A phenylalanine on one strand of the target, a bacterial cupin type-2 domain-containing protein, lies where three loops of an antibody Fv meet.

Target sequence: MGNLWQLPDPLPDQEQFDLLLQNSNITLERIVSSGQITPAGEWYDQDRAEWVVLLQGKAEITYDTGELISLNQGDYLLIPARKKHRVTFTSQQPPCIWLALHFS

Starting antibody: VH: QVQLVQSGAEMKKPGSSVKVSCKASGGSFDDYAFDWVRQAPGQGLEWMGGINLEFDFIKYAEKFQGRLTITADRATNTAYMELSSLRFEDTAIYYCARRSNEPYTSYVLGYWGQGTLVTVSS VL: DIVMTQSPLSLPVTPGEPASISCRSNQSLSRSRGANFLNWYLQRPGQSPQVLIYFASRRLPGVPDRFSGSGSGTDFTLKISRVEAEDVGVYYCMQDLDLPRTFGPGTKVDIK

Folding the sequences together gives this model.
Amino acid sequence: MGNLWQLPDPLPDQEQFDLLLQNSNITLERIVSSGQITPAGEWYDQDRAEWVVLLQGKAEITYDTGELISLNQGDYLLIPARKKHRVTFTSQQPPCIWLALHFS
Amino acid sequence: QVQLVQSGAEMKKPGSSVKVSCKASGGSFDDYAFDWVRQAPGQGLEWMGGINLEFDFIKYAEKFQGRLTITADRATNTAYMELSSLRFEDTAIYYCARRSNEPYTSYVLGYWGQGTLVTVSS
Amino acid sequence: DIVMTQSPLSLPVTPGEPASISCRSNQSLSRSRGANFLNWYLQRPGQSPQVLIYFASRRLPGVPDRFSGSGSGTDFTLKISRVEAEDVGVYYCMQDLDLPRTFGPGTKVDIK
């Protein structure tokens, strides 16, 4: 049994990634963010689609099209494979807790 | 602090099986995930598979599928691997390892047993 | 399977001098958020492996700051700023992105 709301104390300076479940088709992980964002001028471009829910905190994701998506607690999003995106905001108080499912 | 203690060295003949145990003790975290990694003499590390009792799944590297069985006993906090149809190439040191949680991530093998030498010879 | 390579495979060093070990993968080890799922392990003579660096650049508590990791995507480097006698052993990179987990072939660091 685990608890997604139990966080490291103190939080690391960089995002925390925890593997929850993995097989050949999926990876399920928890991500903890506290103010970290994608560096200016950088974009994430991943081979797998990602379904992600924000369990705690507030965040923003921006696509290379300029579309900005604000996420509040409980909001979820599908990021298609090879869709360029940046994380442009993550709250610190409270920190963000994300549950991310990567699949093919 | 977490300690992993493995069973002793084994001398085996080709075609037989070996079962290696790994008992975990100590530490302040509750984790039922074990990985097995082997190292042939003079060679590098090779991941064989792992078990996660919390989520009830087992993973084997394709190379070992059909010959390797990984089990664990919650009551004794002990993991086991059994490798059947042994060949000379299976001569190696077999390590158990556990993933760390805090302050790190479960994406790292933070705790390792002392290793168990299995020698396959006729 | 993700294939990991390392260079050099053997690295004789003089104590007090720097050392650098390269690790490459045949697939990107990066996932969302730019994290690189690449770890570095040291196996000292006669000992079990121990982790030094995770996520390409993060040192575990207690690992001396003379060890540093860098790189992203498919190319990674472990540097030792000043090699000490206790740093002798075999260094392995390992990807933890996908199954099966795979290690590089190892780099043996030894005193000249």

The structures and binding changes described here are all computed, not measured. Heavy- and light-chain residues carry H: and L: and are numbered sequentially along each chain; target residues have no prefix. Each mutant is made from the template, the best design so far.

How does H:Y107R affect recognition of the target? Predicted recognition suffers badly. In CDR-H3, H:Tyr107 rests against Phe17, Asp18 and Leu19 and hydrogen-bonds to Glu29. The mutant cannot be placed reliably, but a flexible, charged arginine is probably a poor replacement for a ring that both covers the strand and positions a hydroxyl.

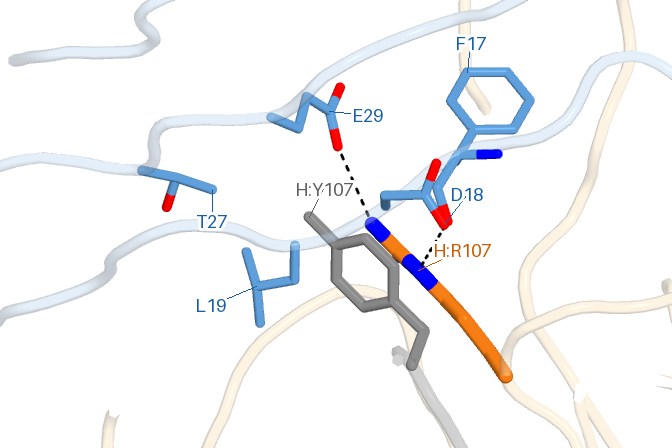
H:Y107R, with the old side chain gray, the new one orange, and target residues including Phe17, Leu19 and Glu29 blue. The close-ups each come from a single predicted structure, whose polar contacts are dashed; the text follows the consensus of the predictions, so the two can differ.

How would L:S32L change the interaction? It is predicted to weaken it greatly. L:Ser32 in CDR-L1 brushes Phe17, Glu29, Ile31, Tyr44, Gln46 and His102. Leucine yields no dependable structure, perhaps because this enclosed spot lacks room for it.

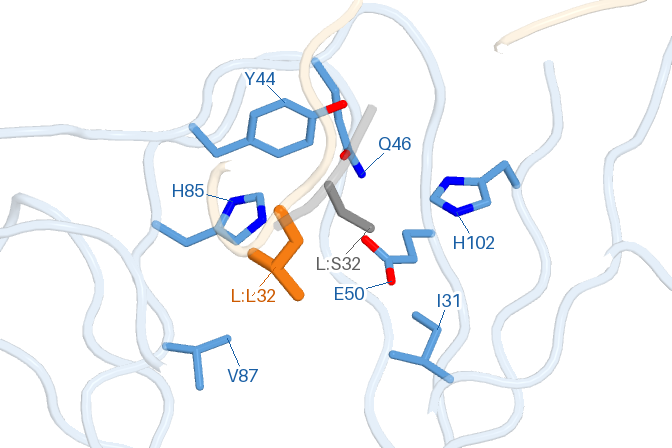
L:S32L among Ile31, Tyr44, Gln46 and His102.

Does H:T105L leave the target more firmly bound? Yes, more firmly in the model. This CDR-H3 position trades a hydrogen bond to the Phe17 backbone for a glancing contact with Asp18, and L:Arg31 loses its salt bridge to Glu29. However, H:Arg99 now meets Leu19, H:Pro103 meets Pro8 and H:Tyr104 meets Pro12, suggesting that the loop as a whole settles better. The leucine joins the template.

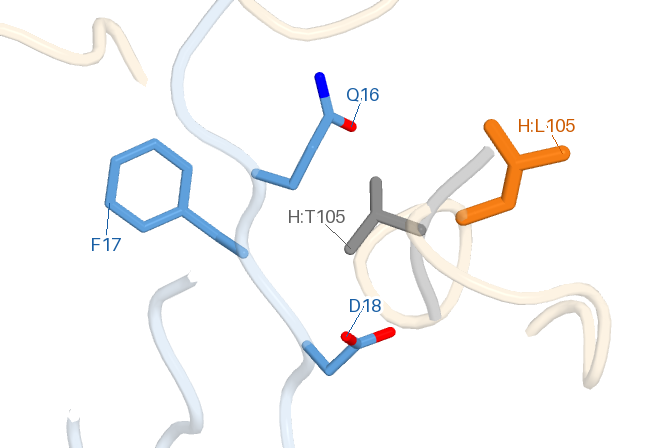
H:T105L beside Gln16, Phe17 and Asp18.

Does L:R58A make the antibody stick better? No, computed binding is much worse. L:Arg58 in CDR-L2 lies against Gln14 and hydrogen-bonds to it and to the Glu15 backbone. Alanine has neither the reach nor the side-chain donors, which may explain why no convincing complex emerges.

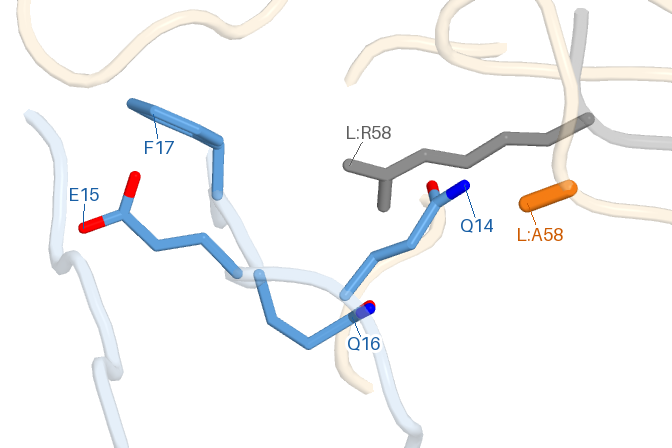
L:R58A near Gln14, Glu15, Gln16 and Phe17.

What does L:A35K do to recognition? Modelled recognition falls sharply. The CDR-L1 lysine keeps alanine's contact with Phe17 and adds a salt bridge to Glu29, but the heavy chain loses contacts with Asn23, Pro8 and Pro12. Accommodating the longer side chain may shift the antibody, costing more than the charge pair returns.

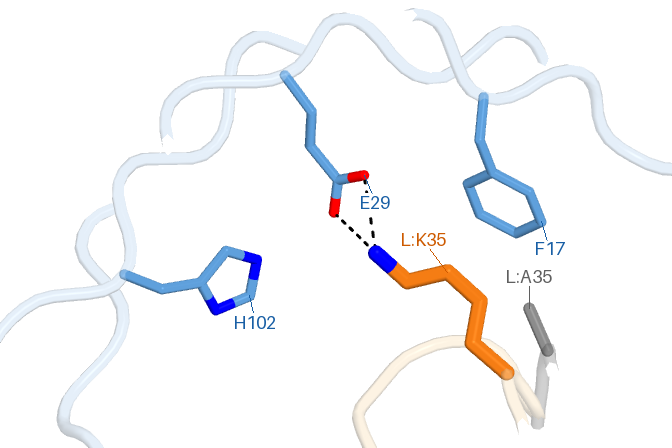
L:A35K with Phe17, Glu29 and His102.

How would L:R31S alter the interaction? The model expects it to become far weaker. L:Arg31 in CDR-L1 leans on His102 but sits near the similarly charged Arg48. Serine would remove that repulsion, yet its complex is uncertain. Arginine's length and packing may outweigh the awkward charge.

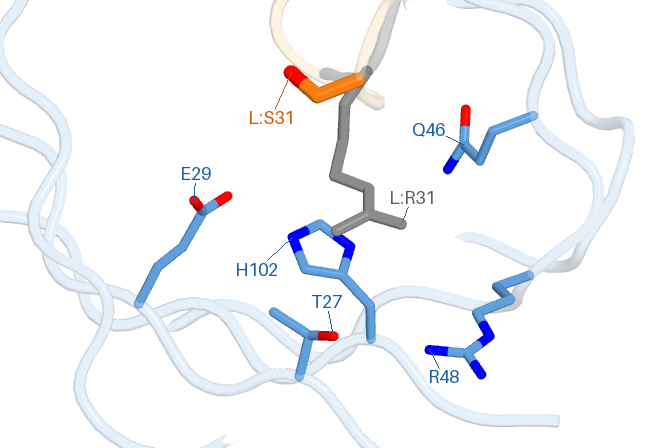
L:R31S near Thr27, Glu29, Arg48 and His102.

Is the target held more firmly with H:Y32S and L:D96S together? No, less firmly, by prediction. Neither position, in CDR-H1 and CDR-L3 respectively, steadily touches the target before or after. L:Arg31 regains its bridge to Glu29 and H:Phe57 meets Gln22, while CDR-H3 loses packing against Leu19 and Pro8. The effect seems indirect and cannot be assigned to either substitution.

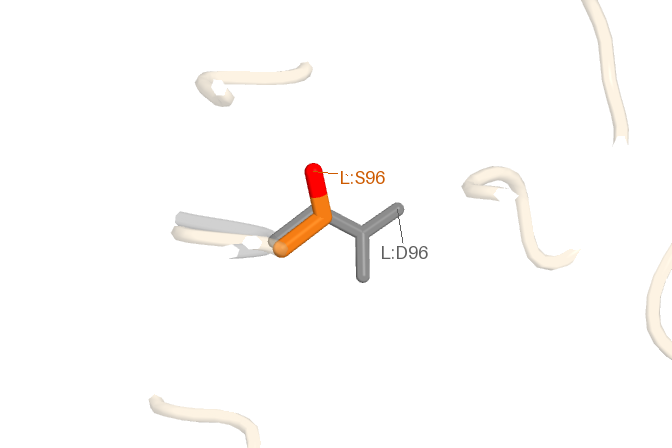
L:D96S, with no target residue close enough to draw.

Does L:F37Y help the antibody stick? Yes, predicted binding improves. L:Phe37 in CDR-L1 only grazes Glu29, whereas tyrosine hydrogen-bonds to it. H:Ser106 also gains a bond to Asp18, although the L:Arg33 backbone loses one to Tyr44. The likely benefit is a donor for the carboxylate, added without sacrificing the ring. The template takes this substitution.

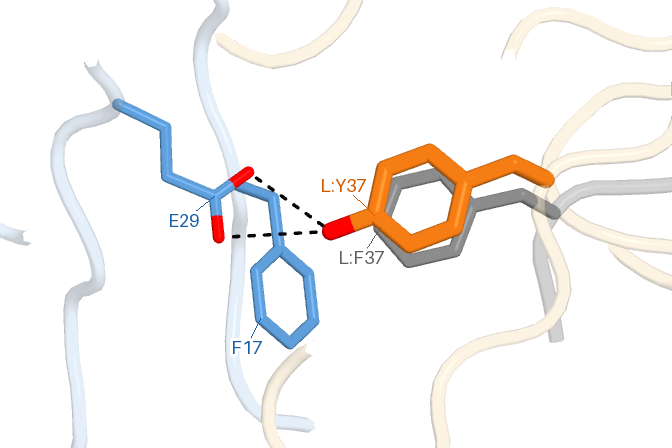
L:F37Y beside Phe17 and Glu29.

How do H:K59H and L:R33L together affect recognition? It suffers greatly in the model. In CDR-H2, histidine makes fuller contact with Ser24 than lysine does. In CDR-L1, leucine keeps arginine's packing against Ile31, Val87 and Trp98, but loses Phe17, Tyr44 and the salt bridge to Glu15. Those losses are a plausible cause, though the pair does not isolate them.

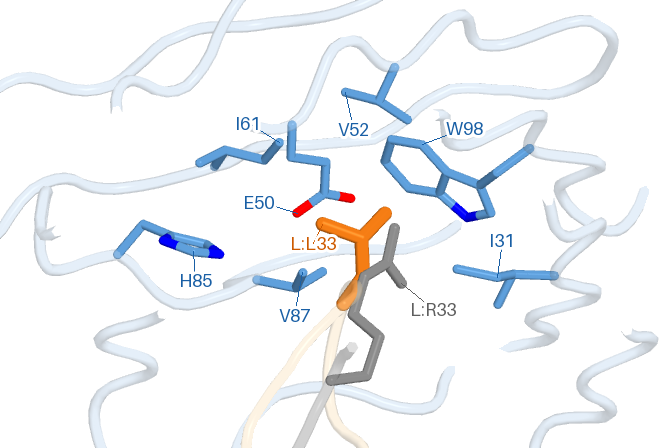
L:R33L among Ile31, Val87, Trp98 and their neighbours.

What would H:S106D do to the interaction? It is expected to weaken it severely. H:Ser106 in CDR-H3 hydrogen-bonds to Asp18 and the Leu19 backbone. The mutant has no trustworthy placement, but aspartate lacks the hydroxyl donor and would probably repel Asp18.

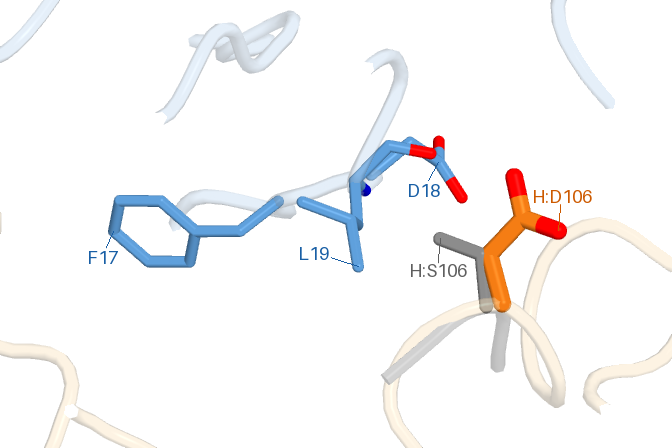
H:S106D laid onto the earlier design's pose, beside Phe17, Asp18 and Leu19.

Does L:D96V give a firmer hold on the target? Yes, the computed hold is firmer. Aspartate only skims Gln22, and valine has no lasting target contact. Elsewhere, L:Ser32 gains hydrogen bonds to Gln46 and Glu50 and L:Arg31 pairs with Glu29, while CDR-H3 loses some contacts. Valine may help indirectly by repositioning the light-chain loops. Charge removal alone is a doubtful explanation, since the earlier pair with serine here fares worse. Valine enters the template.

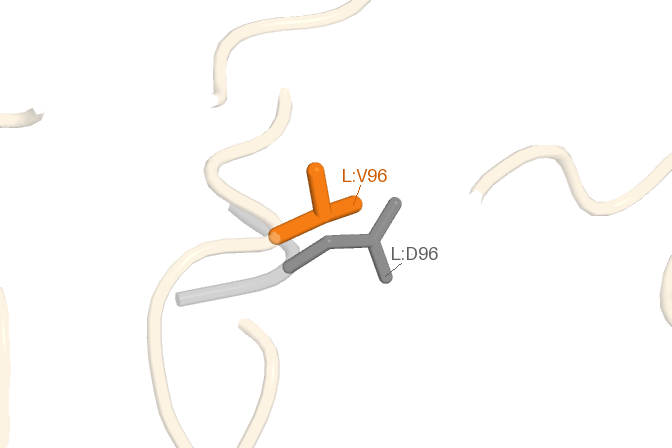
L:D96V, with no target residue within drawing range.

Does the antibody stick better with L:R33K? No, predicted binding is far worse. Lysine retains the packing against Phe17, Ile31, Val87 and Trp98 but loses the salt bridge to Glu15. Positive charge alone seems insufficient; arginine's longer reach and broad guanidinium group probably matter.

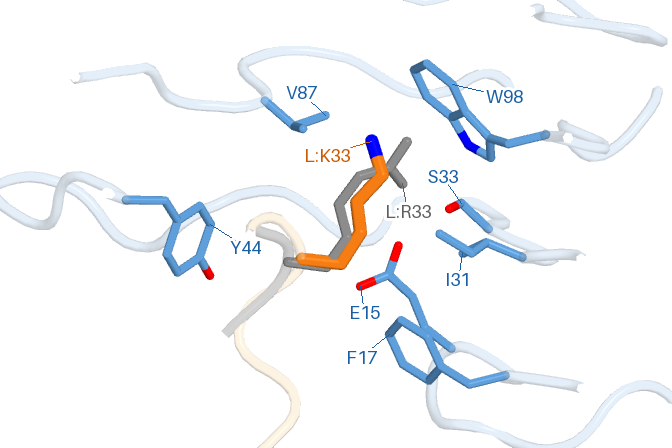
L:R33K with Glu15, Phe17, Ile31, Val87 and Trp98.

What effect do H:A33T and L:L97F have on recognition? Predicted recognition improves. The CDR-H1 position makes no steady target contact as either residue, and the CDR-L3 position keeps its backbone hydrogen bond to Gln22. L:Arg31 exchanges its Glu29 bridge for a bond to Thr27, ending up near Arg48 again. These contacts do not clearly explain the gain, and neither substitution can take sole credit. Both carry forward.

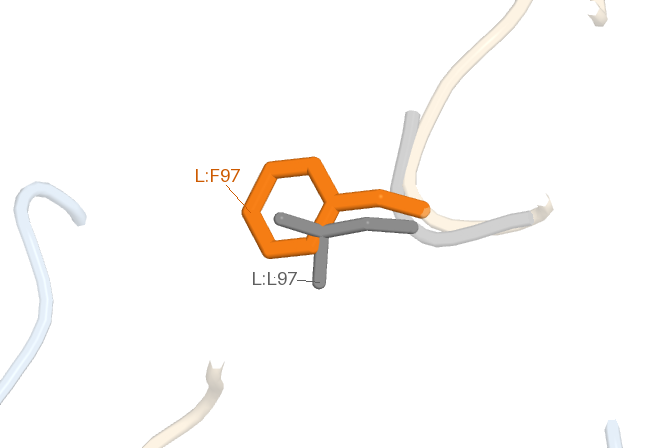
L:L97F, with no target residue near enough to show.

How would L:R33Y change the interaction? It would weaken it greatly, according to the model. Tyrosine touches Phe17, Ile31, Val87 and Trp98 as arginine does, and adds a hydrogen bond to Glu50. However, the Glu15 bridge disappears and H:Tyr107 loses contact with Phe17. As with leucine and lysine, filling the hydrophobic patch apparently cannot replace that charge pair.

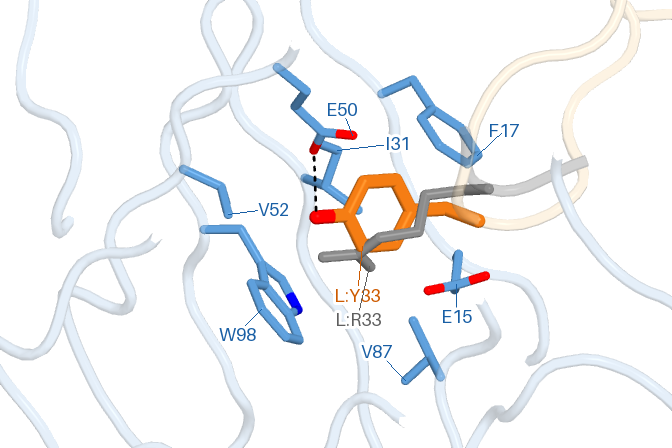
L:R33Y among Glu15, Phe17, Ile31, Glu50 and Trp98.

Do H:E54S and L:Y37F leave the target more firmly bound? No, less firmly in the prediction. The CDR-H2 serine loses glutamate's hydrogen bond to the Met1 backbone, and phenylalanine loses tyrosine's bond to Glu29. This agrees with the earlier gain from L:F37Y, though either loss could contribute.

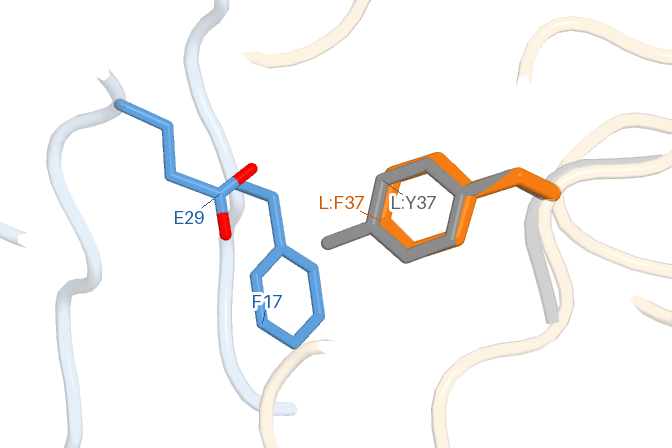
L:Y37F next to Phe17 and Glu29.

The best design overall carries H:A33T, H:T105L, L:F37Y, L:D96V and L:L97F. It is predicted to bind far better than the starting antibody, through a confidently modelled interface.

Final antibody: VH: QVQLVQSGAEMKKPGSSVKVSCKASGGSFDDYTFDWVRQAPGQGLEWMGGINLEFDFIKYAEKFQGRLTITADRATNTAYMELSSLRFEDTAIYYCARRSNEPYLSYVLGYWGQGTLVTVSS VL: DIVMTQSPLSLPVTPGEPASISCRSNQSLSRSRGANYLNWYLQRPGQSPQVLIYFASRRLPGVPDRFSGSGSGTDFTLKISRVEAEDVGVYYCMQVFDLPRTFGPGTKVDIK

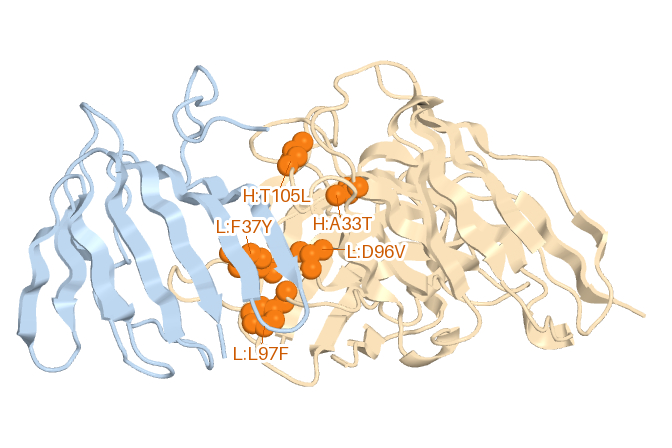
The whole final complex, with the target pale blue, the antibody pale orange and side chains that differ from the start as orange spheres.

For this target, the predictions favor L:Arg33, which spans the Phe17, Ile31, Val87 and Trp98 patch while pairing with Glu15. They favor tyrosine hydroxyls directed at Glu29 from H:Tyr107 and L:Tyr37, and long polar side chains at L:Arg58, by Gln14, and L:Arg31, by Thr27 and His102. Small residues suit the close approaches made by L:Ser32, L:Ala35 and H:Ser106. Hydrophobic H:Leu105 and L:Val96 appear to help indirectly, while H:Thr33 and L:Phe97 are supported only as a pair.

The predictions argue against adding bulk at the small CDR-L1 positions, placing an acid beside Asp18, or replacing the arginines of CDR-L1 and CDR-L2. Even a new salt bridge can be a poor trade when it comes at the expense of packing elsewhere.